The surface that this nanobody covered was a patch of helices and neighbouring loops on a type II toxin-antitoxin system VapC family toxin from Isoptericola. It offered a mixture of charged side chains, exposed backbone and nonpolar rings. Every structure and every effect on binding described here was inferred by computation, and none was observed in an experiment.

The target sequence: MTAVVDASILAEYLVGSDAGMTARRHFAAHDSDLHAPDHAFIEVMTVLRGWDLGGHVPSARLGSALEDLSIVPLRRWPVDRLRGRIWALRQNISAYDAGYIALAEQLDASLLTADRHLERAAERFSPCAVELIAASTGR

The starting nanobody: QVQLQESGGGLVQAGGSLRLSCAASGSNIGGWLVGWYRQAPGKQRELVAVILNSRINYADSVKGRFTISRDNAKNTVYLQMDSLRPEDTAVYYCNAFDVYTNEPPYWGQGTQVTVSS

Folding the sequences together gives this model.
């Protein structure tokens, strides 16, 4: 199964939360091939930073998650290759969210996210398959 | 260079049906992201239906009443509109985007649909 992951589910995966463990089992069960646009990596660090400042995850675990980000087995894609579709979606969807949707469309992939806002945007404006794995960190 | 020609619009009574066609020339659009949009006077253009390969999505306001389909042999995308309502009155536009070349989307000129009560 070809899957695009966003920063929300990737962060959960890296810290091994309940949602992250659900995602890990899902990927193993479907022999998933994982993809993300390059901006996902900045957004993951933003999510991890927020969890640190909010006291939701121990700092040692966040440090390990940041190290694991460099070796996670996923294919990265330049955002510039998605610019036409990102721009086409601009009236309704932020460029950050549109990047995940555009990559899923280009790869004919499922989009996996823990962010209900992204899931709803994909359902309204794209034919790509989208799956929500409910967030379990910072809640 | 792709050109899109919509057809099939017109005047119809509420509860009636119309079938819109978007015929493409200049390139094969069979694997492209193709959508129907509509714009009523004084309103923003909104997505009605979209197809990419076998994946389809509809706006909530038309789900169950409208059906998008593709005939690759004719290089044409259709919108079957059933159970039409006065609020479906709008200019309907076809939009086609090649997800691989990342060039700007192509638009048709639009076809008017008017639903009378």
């Amino acid at each position: 199964m070809t899957a695009v992951v966003d920063a929300s589910i990737l962060a959960e995966y890296l810290v091994g939360s309940d949602a992250g463990m659900t995602a890990r089992r899902h990927f193993a069960a479907h022999d998933s091939d994982l993809h993300a646009p390059d901006h996902a990596f900045i957004e993951v660090m933003t999510v991890l930073r927020g969890w640190d400042l909010g006291g939701h995850v121990p700092s040692a675990r966040l440090g390990s998650a940041l190290e694991d980000l460099s070796i996670v087995p996923l294919r990265r894609w330049p955002v510039d290759r998605l610019r036409g579709r990102i721009w086409a979606l601009r009236q309704n969807i932020s460029a950050y969210d549109a990047g995940y949707i555009a990559l899923a469309e280009q790869l004919d992939a499922s989009l996996l996210t823990a962010d209900r806002h992204l899931e709803r945007a994909a359902e309204r404006f794209s034919p790509c398959a989208v799956e929500l794995i409910a967030a379990s960190t910072g809640r | 260079q792709v050109q899109l020609q919509e057809s099939g619009g017109g005047l119809v009574q509420a509860g009636g049906s119309l079938r819109l066609s978007c015929a493409a020339s200049g390139s094969n659009i069979g694997g492209w992201l193709v959508g129907w949009y509509r714009q009523a006077p004084g309103k923003q253009r909104e997505l009605v239906a979209v197809i990419l390969n076998s994946r389809i999505n509809y706006a909530d306001s038309v789900k169950g009443r409208f059906t998008i389909s593709r005939d690759n042999a004719k290089n044409t995308v259709y919108l079957q509109m059933d159970s039409l309502r006065p609020e479906d009155t709008a200019v309907y536009y076809c939009n086609a985007f090649d997800v691989y070349t990342n060039e700007p989307p192509y638009w048709g000129q639009g076809t008017q649909v008017t639903v009378s009560s």

Residues are numbered sequentially along each chain, with no antibody numbering scheme. At the start, the binder's CDR3 lay against the target helices bearing D80 to R85 and Q106. Its CDR2 reached the target's E105, D108 and the stretch from E123 to P127, while CDR1 and the framework also made contact. Each design added one substitution to the best design so far.

With F97→G, the predicted interaction with the target suffered greatly. The phenylalanine, in the binder's CDR3, had rested against the target's G84 and R85, and without it no reliable bound arrangement emerged. A glycine in a helix leaves room for a ring to lie close, so the substitution probably removed a well-fitted surface, and it may also have loosened the loop. The starting design stayed.

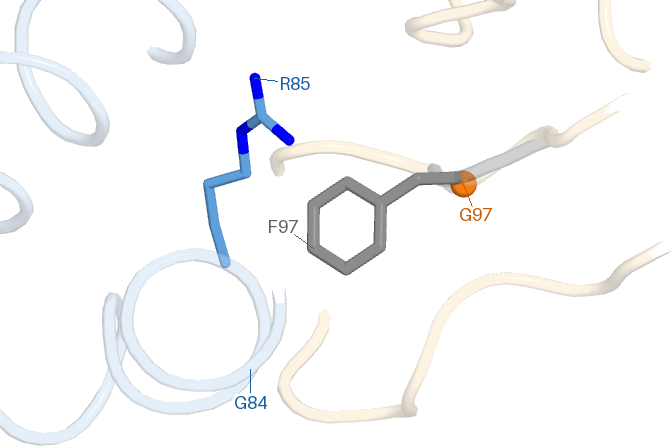
F97→G is shown beside the target's G84 and R85, with the old side chain gray, the new one orange and target residues blue, as in all the close-ups. The close-ups each come from a single predicted structure, whose polar contacts are dashed; some don't hold up in repeat predictions, and the text doesn't count them.

For I56→P, in CDR2, the result was a loss of predicted binding relative to the starting design. Isoleucine and proline alike only grazed the target's P127, and the binder's N53 even gained a hydrogen bond to the target's D108. The contacts did not explain the loss, though proline may have constrained the backbone awkwardly. I56 was kept.

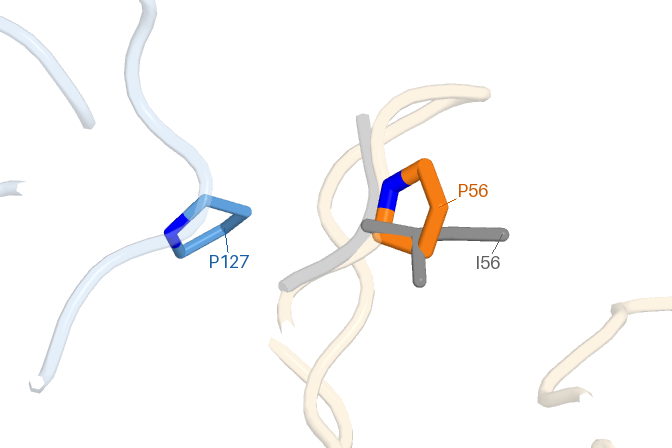
I56→P is shown with the target's P127.

After L33→Y, the predicted affinity was far lower. This CDR1 leucine had nestled against the target's R85 and P127, whereas the tyrosine variant could not be placed on the target with confidence. A longer, rigid ring with a polar tip may have been too much for that space, and the leucine remained.

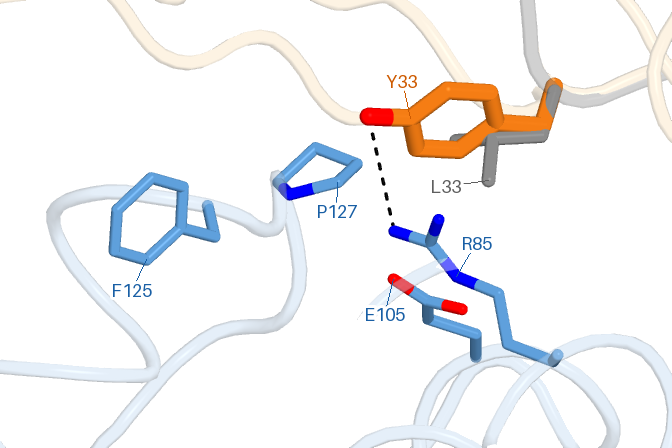
L33→Y is shown with the target's R85, E105, F125 and P127.

Relative to the starting design, R55→H seemed to disfavor complex formation in the model. The CDR2 arginine had formed a salt bridge with the target's D108 and leaned on its P127. Histidine kept the proline contact but offered D108 only a hydrogen bond, and the binder's Y100 lost its packing against the target's Q106. A shorter, mostly neutral side chain was probably a poorer partner for the aspartate, so R55 stayed.

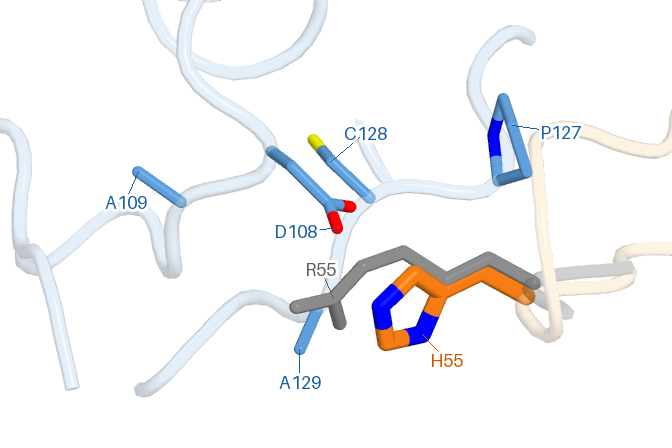
R55→H is shown with the target's D108, P127 and neighbouring residues.

V99→I, placed in the starting design, shifted predicted binding favorably. The CDR3 valine had packed against the target's Q106 and hydrogen-bonded to it through its own backbone. Isoleucine preserved both interactions and also reached the target's E105, although the binder's N57 lost its packing on the target's S126. The extra carbon apparently extended the contact while keeping valine's branching near the backbone. This became the best design so far.

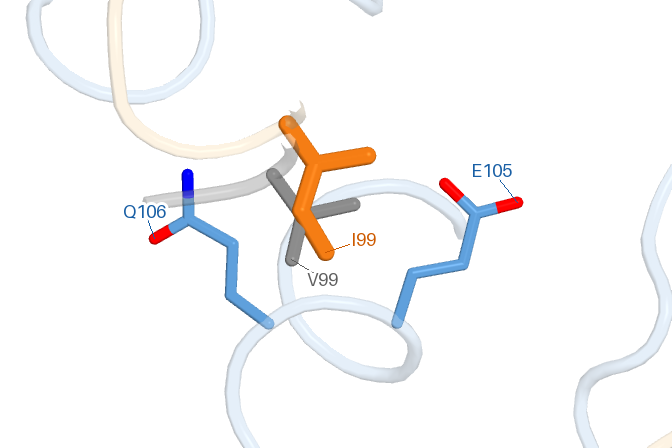
V99→I is shown with the target's E105 and Q106.

With L52→Y added to that design, the modelled interaction suffered badly. The CDR2 leucine had touched both E105 and P127 on the target, and with tyrosine there was no dependable model of the complex. As at binder position 33, an aromatic ring may have crowded a space that suited leucine. The substitution was dropped.

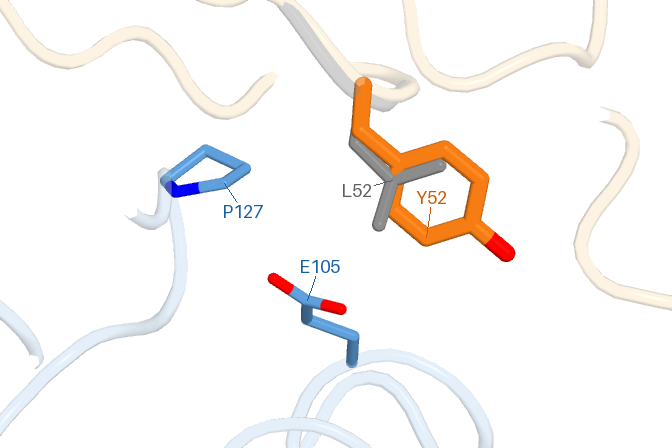
L52→Y is shown with the target's E105 and P127.

When binding was computed for V50→E, it fell far below that of the best design so far. The valine, in CDR2, had sat against the target's P127, and the glutamate variant found no convincing way to dock. Burying a negative charge against a nonpolar ring costs the charge its surrounding water, which was a likely reason. Valine was retained.

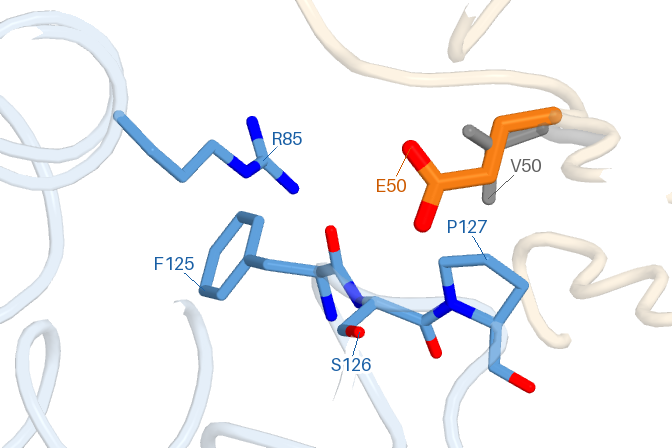
V50→E, laid onto the earlier design's pose, is shown with the target's R85, F125, S126 and P127.

After Y100→F, the predicted affinity was about the same. In the best design so far, this CDR3 tyrosine packed against the target's Q106 and hydrogen-bonded to that residue's backbone. Phenylalanine kept the packing without the bond, and the binder's L52 lost touch with the target's P127. The hydroxyl therefore seemed dispensable, but with nothing gained, tyrosine stayed.

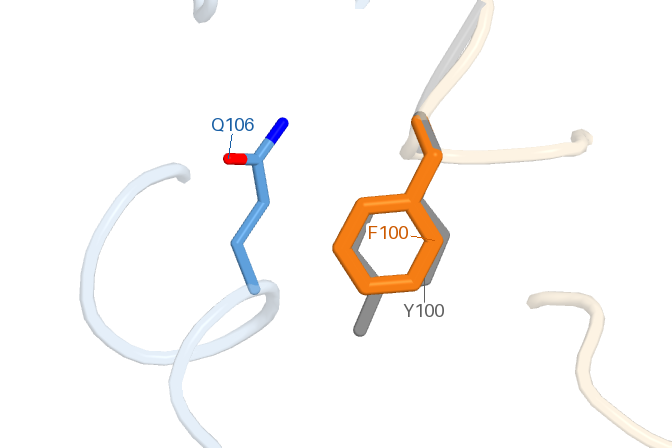
Y100→F is shown with the target's Q106.

Compared with the best design so far, N53→R appeared to favor the modelled complex. The CDR2 asparagine had made no lasting contact with the target. Arginine lay along the target's D108, formed a salt bridge with it and hydrogen-bonded to the backbone of the target's E105. Around the target's P127, the binder's N57 gained contact while its L52 lost it. Length and positive charge plausibly suited this acidic edge, and R53 was carried forward alongside I99.

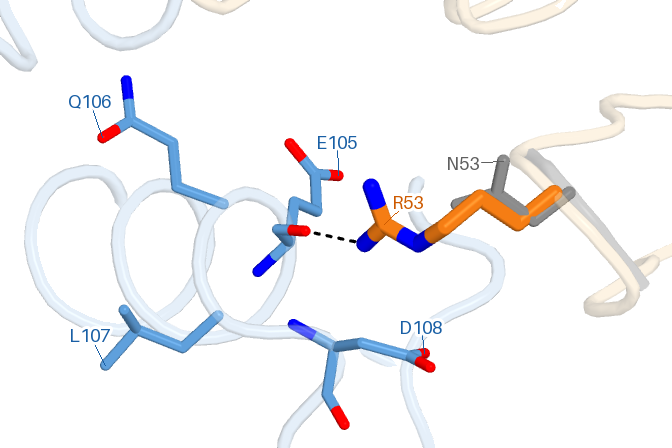
N53→R is shown with the target's E105, Q106, L107 and D108.

G31→N, introduced into that design, left predicted binding about where it was. Neither residue at this CDR1 position held a persistent contact with the target, so the added amide presumably had little to act on. The glycine was kept.

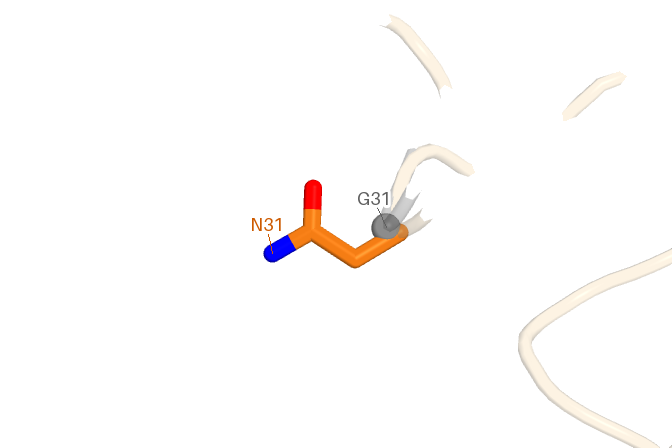
G31→N is shown with no target residue close enough to be drawn.

With R53→T, the computed interaction suffered heavily. The binder's arginine had engaged the target's D108 and the backbone of E105, and threonine maintained none of those contacts. Like the original asparagine, it was short and uncharged, which strengthened the inference that this position needed reach and charge. Arginine remained.

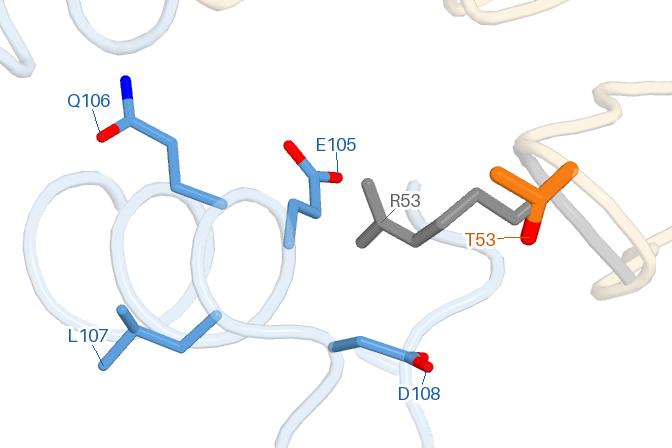
R53→T is shown with the target's E105, Q106, L107 and D108.

For I99→L, the result was a large predicted loss against the best design so far. Leucine kept the backbone hydrogen bond to the target's Q106 and the contact with E105, but its packing moved from Q106 to the target's R85. The binder's L52 also regained the target's P127. These shifts hardly explained so large a drop, but valine and isoleucine both branch next to the backbone, and that shape may have held CDR3 in a better fit. I99 stayed.

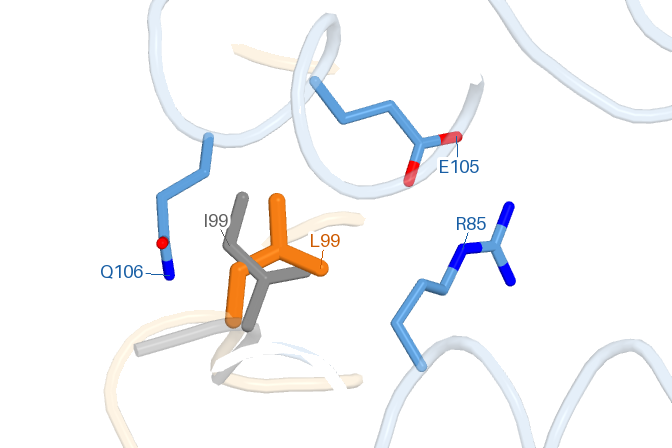
I99→L is shown with the target's R85, E105 and Q106.

After N57→W, the expected affinity was much lower. The CDR2 asparagine had hydrogen-bonded to the target's backbone at E123 and S126, and packed against S126 and P127. Tryptophan kept that packing and the E123 bond and added contact with the target's R124. However, the S126 bond disappeared, and the binder's L33 came away from the target's P127. The bulky ring may have disturbed the surrounding fit, and it was not adopted.

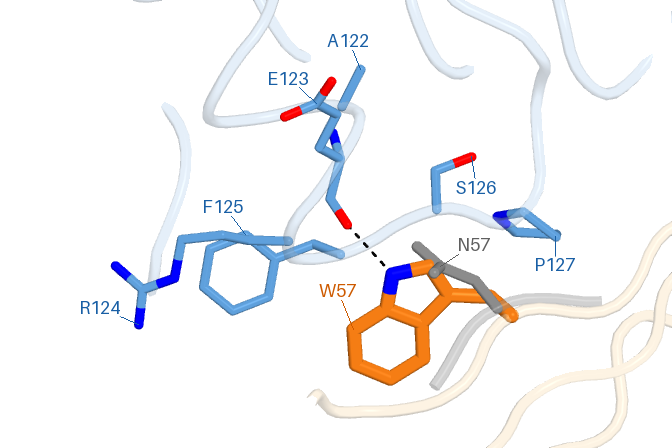
N57→W is shown with the target's residues from A122 to P127.

Relative to the best design so far, L33→A seemed strongly to disfavor the predicted complex. Where the binder's leucine had packed against the target's R85 and P127, alanine only brushed R85. Taken with the tyrosine result, this suggested a space that needed filling but had limited room. Leucine was kept.

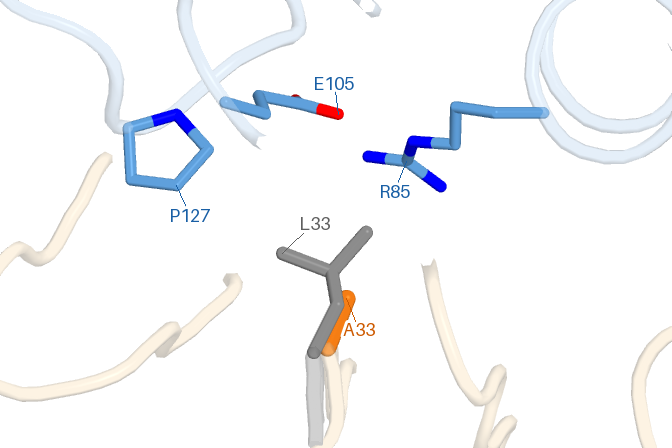
L33→A is shown with the target's R85, E105 and P127.

N57→L, when placed in the best design so far, moved predicted binding in a favorable direction. Leucine gave up the asparagine's hydrogen bonds to the target's backbone, kept the packing on S126 and P127, and added the target's F125. Those bonds were evidently replaceable, so tryptophan's difficulty had more likely been its bulk. A moderate nonpolar side chain seemed to suit these rings, and the substitution was kept.

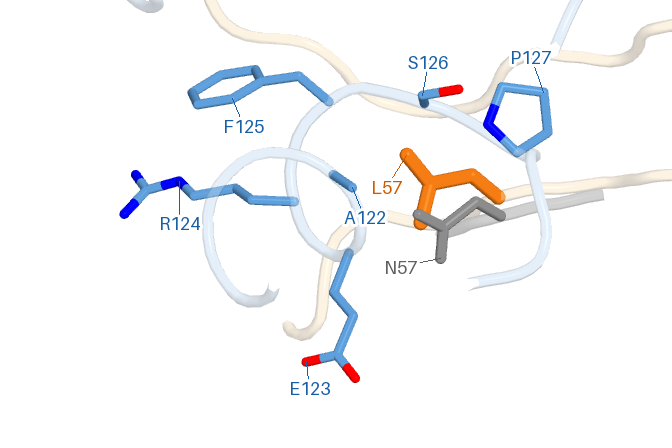
N57→L is shown with the target's residues from A122 to P127.

The best design overall carried N53→R + N57→L + V99→I. It was predicted to bind far better than the starting nanobody, and its interface was modelled with confidence.

The final sequence: QVQLQESGGGLVQAGGSLRLSCAASGSNIGGWLVGWYRQAPGKQRELVAVILRSRILYADSVKGRFTISRDNAKNTVYLQMDSLRPEDTAVYYCNAFDIYTNEPPYWGQGTQVTVSS

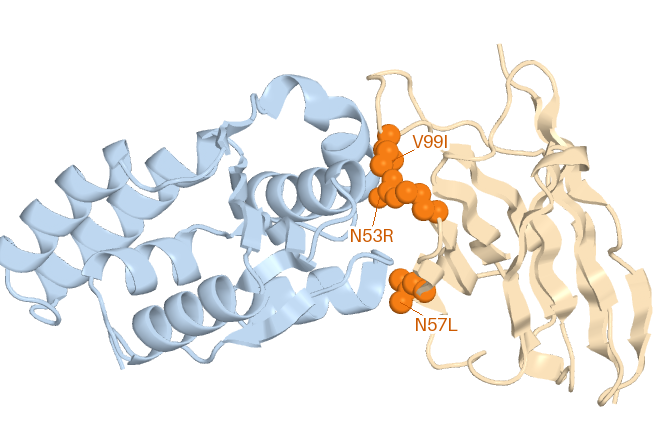
The whole final complex is shown with the target pale blue, the binder pale orange and the side chains that differ from the start as orange spheres.

For this target, the predictions favored a close nonpolar fit around its P127, with charge at the edge. On the binder, that meant valine at 50 and leucines at 33 and 57 against the proline, with another leucine at 52 beside the target's E105. The target's D108 was best served by arginines at binder positions 53 and 55. In CDR3, the predictions favored phenylalanine at 97 over the target's G84 and R85, isoleucine at 99 against its E105 and Q106, and either tyrosine or phenylalanine at 100. The binder's N102 also bonded to the target's helix backbone, but was never varied.

The predictions argued against large aromatic rings at binder positions 33, 52 and 57, against stripping down the side chains at 33 and 97, and against shorter replacements for either arginine. They also disfavored glutamate at 50, proline at 56 and leucine at 99, where even an isomer of the preferred residue fared much worse.